The target was a HEPN AbiU2-like domain-containing protein from Agarivorans.

Target sequence: METSIDEASSHFETWWALGFSENRHRFKEAFESPDYNYFLHTCCVANQIAMFMALSRAFDTCTKSSRFRKLRTLLLEEGLENLVMIIDEKLSPFKSLISRILTIRSQLIAHSETNKTDEDVLGSNGVKPEEIRSLIDASKDVLVAVAITLRVHNLCFTTGRHNHSALEILKKLES

Starting minibinder: MTFEEFKKRYEKDKEKVKKIYEENGLEEPPPGSEPAYIITFQLALAIEFNLDVDVKELYKNVMSQ

Computed backbone of the complex, before any changes:
């Protein structure tokens, strides 16, 4: 689960930095340049898809592939029912979002087979970037809490690294 | 989470855990240091998730790195 959440976080930061309308306006010359615009668009889309794939691996409801379900089962086997209850309460506001993420993943796979656009798939499921950020942040907190309980004290998620690097690249493209 | 949001969370969590340092006779690491962030966030999460943690062991493990 932690690898999947760390991957999703990295991809979210890159997708957000390249797709966020404030950054597109601030770095308008780069995003409109024929030298860079196709590349920046491709990077944005690639990171968005990779983010959904990583989140889907973490939260897939299929019994054999969900890393969250495996973690939850492990905690119950260790007798940590109260921790599992608190985790479930912490993640309960995201049930609808997780369902929409899994629908998007399934439609992206089917879309790849039919050559439909990714924008059609994403728009029809109504997923907002702020909702995804909140899910990723809550998932990181859950994983750190589990690590503390299981005495794995070195779990630390970096924040903002990929967003910072993307902004520095955009600044250099306009210099 | 942005760097600004990260720093705001640190300041909020620092106040939550200040009493835990005092109750355990532990000196808080230098402000803004990596150990200060790690211990503060882990203790704040221990409160939020109602975890039964050995605070002195947690502190020792982070400070020994």
């Amino acid at each position: 689960m932690e690898t999947s959440i760390d991957e999703a976080s990295s991809h979210f930061e890159t997708w957000w930095a390249l797709g966020f309308s404030e950054n597109r306006h601030r770095f308008k010359e780069a995003f409109e340049s024929p030298d860079y615009n196709y590349f920046l668009h491709t990077c944005c889309v690639a990171n968005q898809i990779a983010m959904f794939m990583a989140l889907s691996r973490a939260f897939d409801t299929c019994t054999k592939s969900s890393r969250f379900r495996k973690l939850r089962t492990l905690l119950l086997e260790e007798g940590l029912e109260n921790l599992v209850m608190i985790i479930d309460e912490k993640l309960s506001p995201f049930k609808s979002l997780i369902s929409r993420i899994l629908t998007i993943r399934s439609q992206l796979i089917a879309h790849s087979e039919t050559n439909k656009t990714d924008e059609d798939v994403l728009g029809s499921n109504g997923v907002k970037p702020e909702e995804i950020r909140s899910l990723i942040d809550a998932s990181k907190d859950v994983l750190v809490a589990v690590a503390i309980t299981l005495r794995v004290h070195n779990l630390c998620f970096t924040t903002g690294r990929h967003n910072h690097s993307a902004l520095e690249i955009l600044k250099k493209l306009e210099s | 989470m942005t760097f600004e949001e990260f720093k705001k969370r640190y300041e909020k969590d620092k106040e939550k855990v200040k009493k835990i340092y005092e109750e355990n006779g532990l000196e808080e690491p230098p402000p803004g240091s990596e150990p200060a962030y790690i211990i503060t966030f882990q203790l704040a999460l221990a409160i939020e998730f109602n975890l039964d943690v050995d605070v002195k062991e947690l502190y020792k493990n982070v400070m020994s790195q």

All structures and binding effects described here were predicted by computation, not measured in a laboratory.

## Candidate 1: I38K/F41Y

My read on I38K/F41Y was a predicted gain in affinity. Neither position, both on binder helix 2, had held a steady target contact, and K38 still made none. Y41, however, lay against target D141 and V144 and hydrogen-bonded to D141. A tyrosine hydroxyl suits a carboxylate, so I suspected Y41, although this pair could not separate the contributions. Both mutations were carried forward.

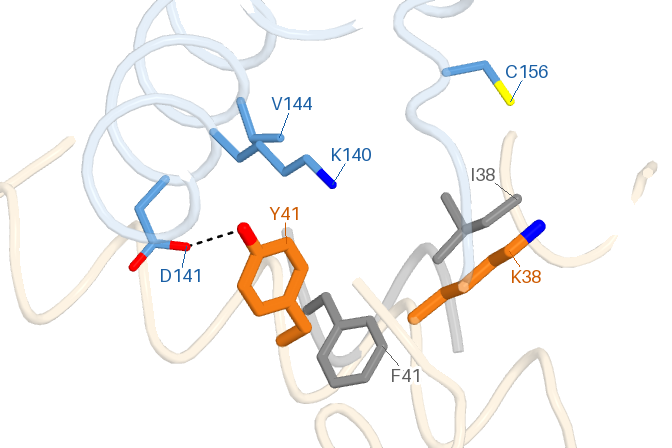
F41Y and I38K near target K140, D141, V144 and C156, with old side chains gray, new ones orange and target residues blue. Here and below, any dashes link polar atoms that lie close in one sampled model; some don't hold up in repeat predictions, and the text doesn't count them.

## Candidate 2: F3L/L45A/E57D

Benchmarked against the best design so far, F3L/L45A/E57D ranked far lower for predicted binding, with no reliable placement on the target. Binder L45 had rested on target D141 and V144, and E57, on helix 3, had formed a salt bridge with target R151. F3 had only grazed the target. Shortening L45 and E57 could have cost both packing and reach.

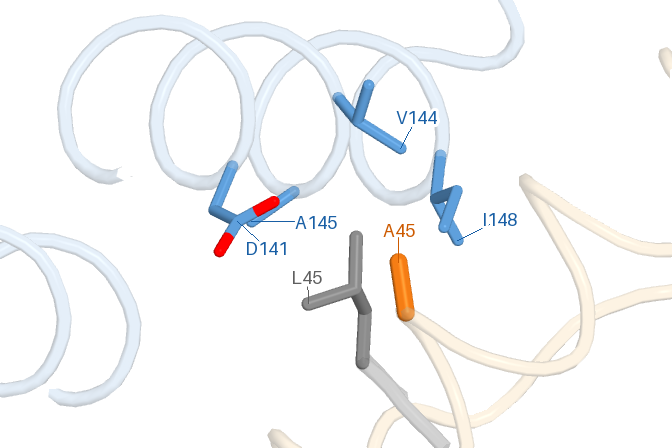
L45A with target D141, V144, A145 and I148.

## Candidate 3: F3R

For F3R, the predicted call was sharply reduced binding. On binder helix 1, F3 had brushed target T159, whereas R3 made no steady contact. Elsewhere, binder F49 lost its packing with target D141 and V142, and binder R9 approached the like-charged target K90, although binder D54 gained a salt bridge to R151. Any harm seemed indirect.

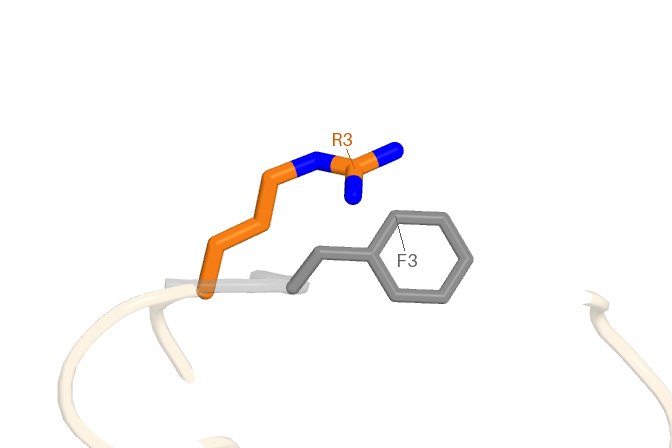
F3R, with no target residue close enough to draw.

## Candidate 4: F3R/A36S

I read F3R/A36S as a predicted loss in affinity, milder than with F3R alone. Neither R3 nor S36, on binder helix 2, engaged the target steadily. Binder R9 again neared target K90 and F49 again lost target D141, suggesting a similar indirect disturbance.

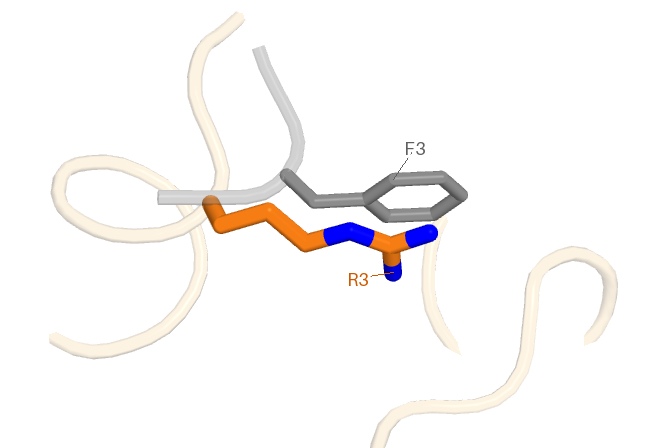
F3R, with no target residue within drawing distance.

## Candidate 5: D54Y

Against the best design so far, D54Y ranked far lower for predicted binding and could not be placed with confidence. Binder D54, in the loop before helix 3, had only skimmed target R151. A bulky ring may have disturbed the loop, but so slight a contact did not explain the loss.

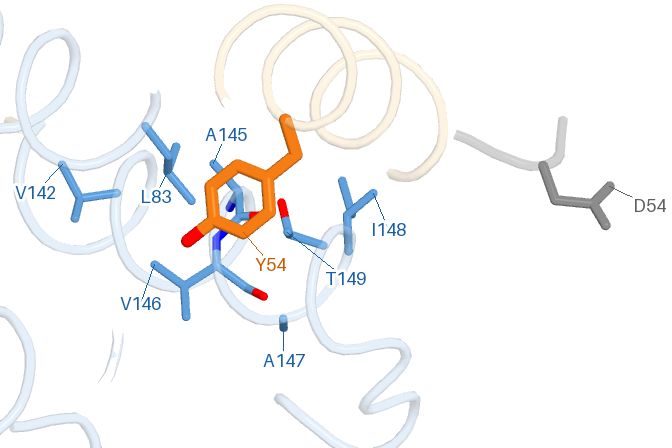
D54Y laid onto the earlier design's pose, with target residues including A145, I148 and T149.

## Candidate 6: L45D/F49E/N61A

The prediction for L45D/F49E/N61A was much weaker binding, with no dependable complex. Binder F49, on helix 2, had nestled among target L83, I86, I87, K90, D141, V142 and A145. Acids at 45 and 49 would face largely nonpolar surface beside the negative D141, probably a poor match. N61A also removed the side chain that had hydrogen-bonded to target H153, so no single mutation could be blamed.

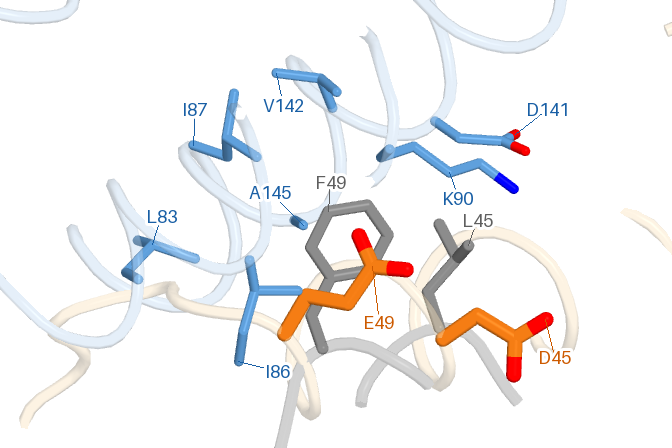
F49E and L45D laid onto the earlier design's pose, with target residues including L83, I86, I87 and D141.

## Candidate 7: A36S/I47L

My reading of A36S/I47L was a predicted drop in affinity. Neither helix 2 position contacted the target steadily, before or after. Yet binder F49 lost its contact with target D141, and binder E57 its salt bridge to R151, perhaps through a small rearrangement within the binder.

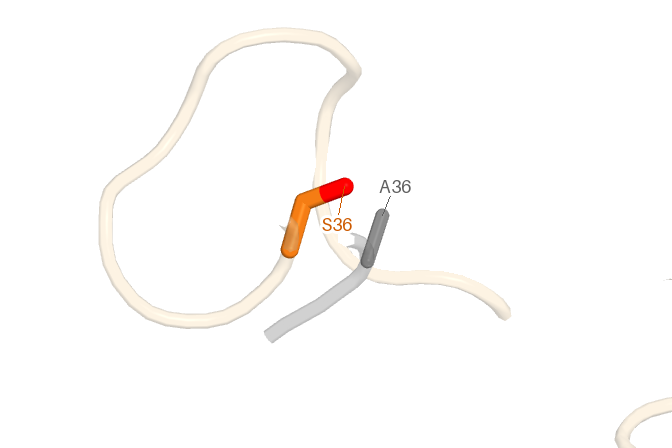
A36S, with no target residue near enough to show.

## Candidate 8: M1L

Compared with the best design so far, M1L ranked far lower for predicted binding, and its placement became uncertain. The binder's N-terminal methionine had lightly touched target D137, K140, D141 and T158 through G160. Branched leucine may fit there less readily than flexible methionine, but those faint contacts hardly accounted for the effect.

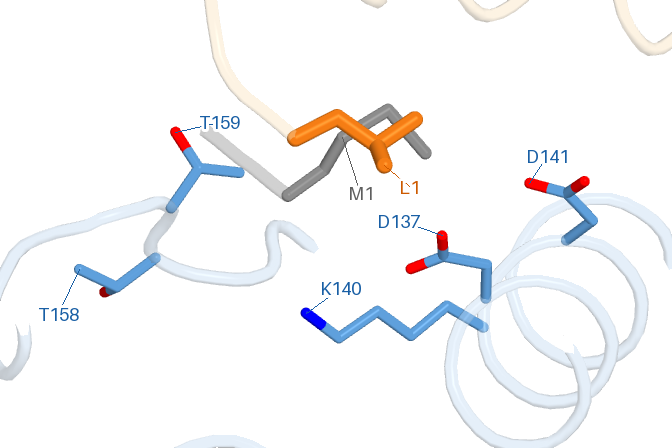
M1L with target D137, K140, D141, T158 and T159.

## Candidate 9: Q42M/Q65Y

For Q42M/Q65Y, the computed call was greatly reduced binding, without a trustworthy pose. Q42, on binder helix 2, had leaned on target I148, while the C-terminal Q65 had no steady partner. Methionine would ordinarily suit an isoleucine neighbor, so the contacts left this result unexplained.

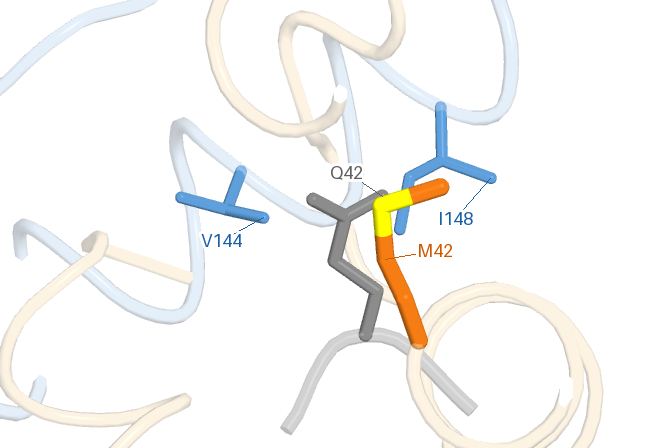
Q42M laid onto the earlier design's pose, beside target V144 and I148.

## Candidate 10: F6Y/A36S/A46I

I read F6Y/A36S/A46I as a predicted gain in affinity. I46, on binder helix 2, just reached target I148, where alanine had made no steady contact. Y6 gave up phenylalanine's glancing touch on target T159, S36 stayed clear, and binder E48 lost its salt bridge to target K90. Extra nonpolar bulk near I148 may have helped, but no mutation was isolated. All three were kept.

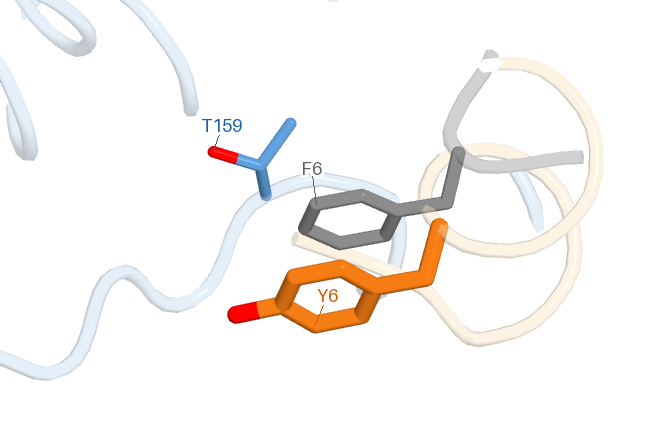
F6Y near target T159.

## Candidate 11: E27F/F49G/L51Q

Benchmarked against the new best design so far, E27F/F49G/L51Q ranked far lower for predicted binding and found no convincing pose. Binder E27 had made no steady contact, but loop residue L51 had covered target A145 and I148. Making it polar while deleting the F49 ring probably stripped away much of the hydrophobic interface. Glycine may also have weakened helix 2.

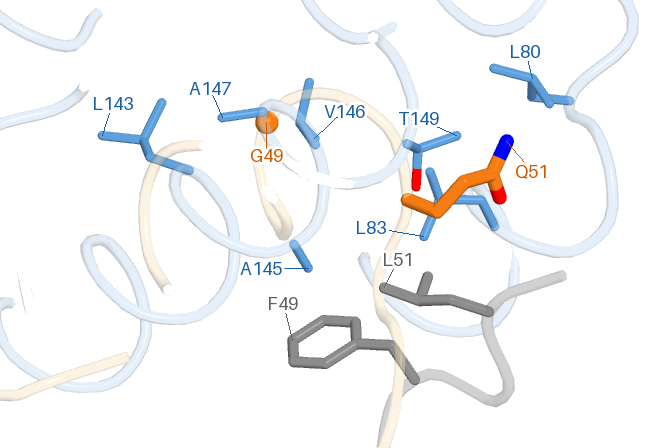
F49G and L51Q laid onto the earlier design's pose, with target residues including L83, A145 and T149.

## Candidate 12: R9I/Q42W

The predicted call on R9I/Q42W was a steep fall in binding, with no reliable docking. R9, on binder helix 1, had formed a salt bridge with target D141, which isoleucine cannot do. Tryptophan also put a large ring where Q42 had met target I148. Either change could have been responsible.

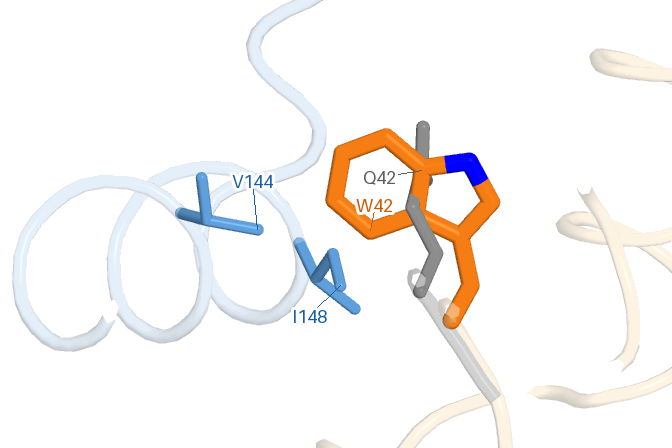
Q42W beside target V144 and I148.

## Candidate 13: Q42M/F49W/Q65Y

My read on Q42M/F49W/Q65Y was a large predicted loss in affinity. The pose shifted. Binder M42 still met target I148, but W49 lacked phenylalanine's contacts with target L83 and I87, and binder L51 came off I148. Y65 lost the hydrogen bond that Q65 by then made to the target H153 backbone. Tryptophan may have seated poorly, although Q42M/Q65Y had already fared badly without it.

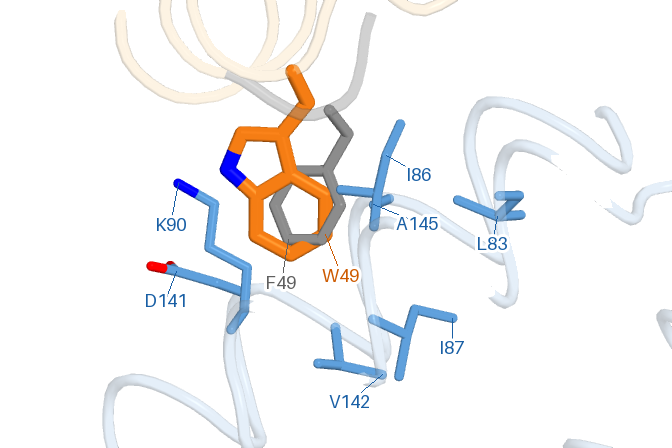
F49W with target residues including L83, I86, I87 and K90.

## Candidate 14: Y41F

Set against the best design so far, Y41F ranked lower for predicted binding. Binder F41 kept target V144 but lost both the hydrogen bond and the packing with D141. New contacts, from binder M1 to the target F157 backbone and from binder E5 to T159, did not compensate. This reversion isolated the hydroxyl and supported its value, so Y41 stayed.

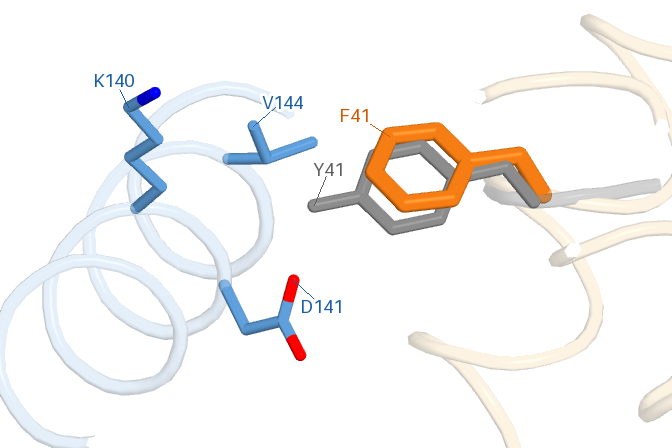
Y41F with target K140, D141 and V144.

## Candidate 15: N61R/Q65E

For N61R/Q65E, the prediction was essentially unchanged binding. Binder N61 and Q65 had both hydrogen-bonded to target H153. R61 instead lay along target R151 and bonded to its backbone, while E65 rested on H153 and bonded to N154. One polar network apparently replaced another, and the pair was not retained.

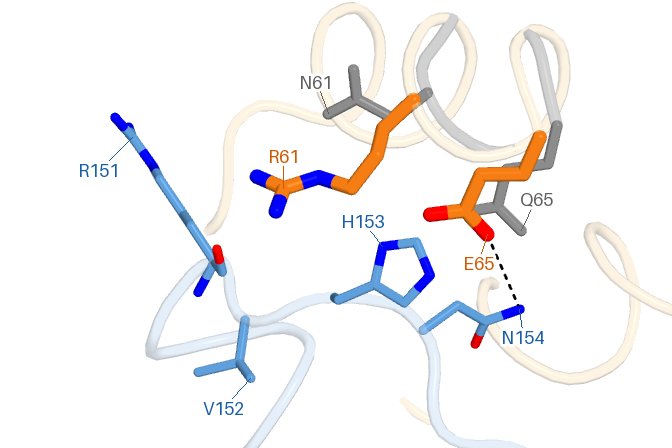
N61R and Q65E with target R151, V152, H153 and N154.

## Candidate 16: F3R

This time I read F3R as making no real difference to predicted affinity, and it was not kept. In the binder now carrying F6Y/A36S/A46I, neither F3 nor R3 touched the target steadily. The earlier penalty therefore seemed to depend on the surrounding sequence.

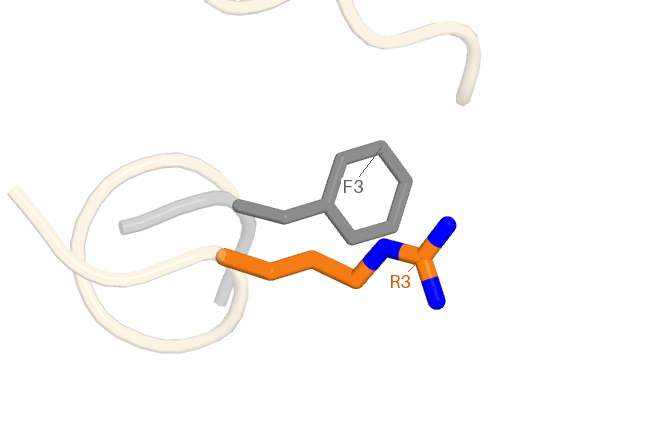
F3R, with no target residue in drawing range.

## Candidate 17: K14R

Benchmarked against the best design so far, K14R ranked higher for predicted binding and was carried forward. Neither side chain at this helix 1 position contacted the target steadily, but binder M1 gained a backbone hydrogen bond to target D137. Arginine may have subtly repositioned the helix, though the contacts did not show how.

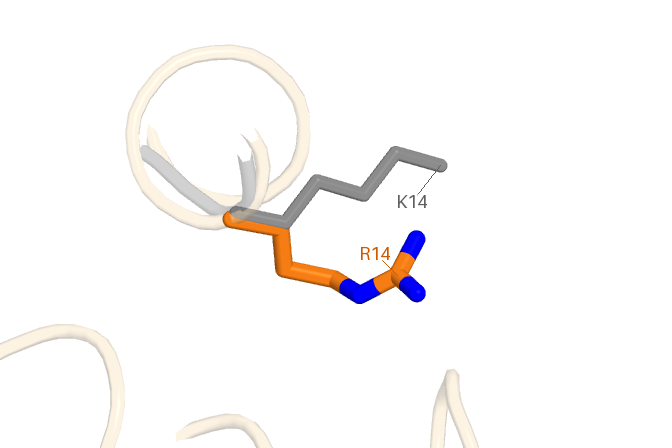
K14R, with no target residue close enough to appear.

## Candidate 18: Q42F/V53N

The predicted call for Q42F/V53N was much poorer binding, with no credible placement. Binder Q42 and loop residue V53 had both pressed against target I148. Asparagine is a polar substitute for valine's hydrophobic surface, and phenylalanine may have fitted position 42 poorly, but their effects could not be separated.

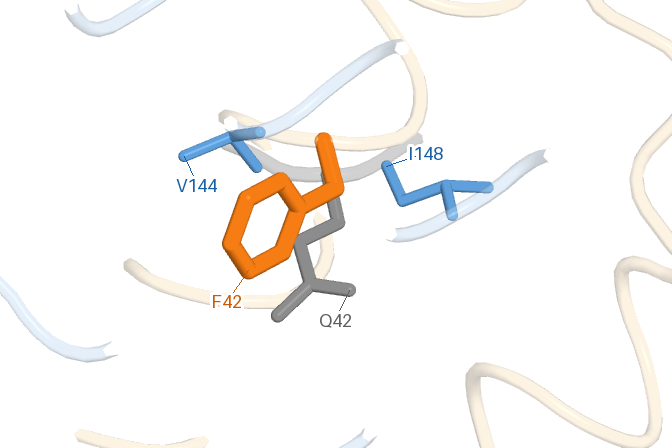
Q42F laid onto the earlier design's pose, beside target V144 and I148.

## The final design

The best design overall was candidate 17, carrying F6Y/K14R/A36S/I38K/F41Y/A46I. It ranked far above the start for predicted binding, and its interface was modelled with confidence.

Final sequence: MTFEEYKKRYEKDREKVKKIYEENGLEEPPPGSEPSYKITYQLALIIEFNLDVDVKELYKNVMSQ

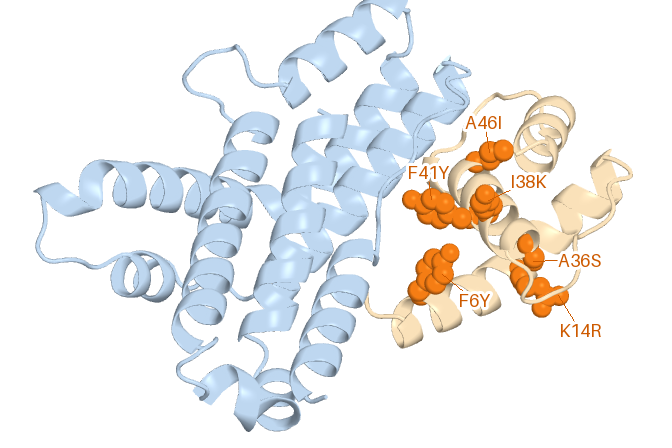
The final complex, with the target pale blue, the binder pale orange and side chains that differ from the start as orange spheres.

## What the target wants

The predictions favored a hydrophobic center: binder F49 among target L83, I86, I87, V142 and A145, L45 against V144, and L51, V53 and L58 around I148, alongside Q42. Target D141 called for polar partners, namely a salt bridge from binder R9 and a hydrogen bond from Y41, whose hydroxyl was tested on its own.

Around that center, the final model paired binder E48 and E57 with target K90 and R151, and the M1 backbone with target D137. Binder positions 61 and 65 hydrogen-bonded near target H153 and tolerated a different polar pair.

The predictions argued against shrinking the hydrophobic side chains, making them polar or acidic, or replacing F49 or Q42, although all that evidence came from combined mutations. M1L and D54Y were each strongly disfavored alone, so even lightly contacting positions deserved caution.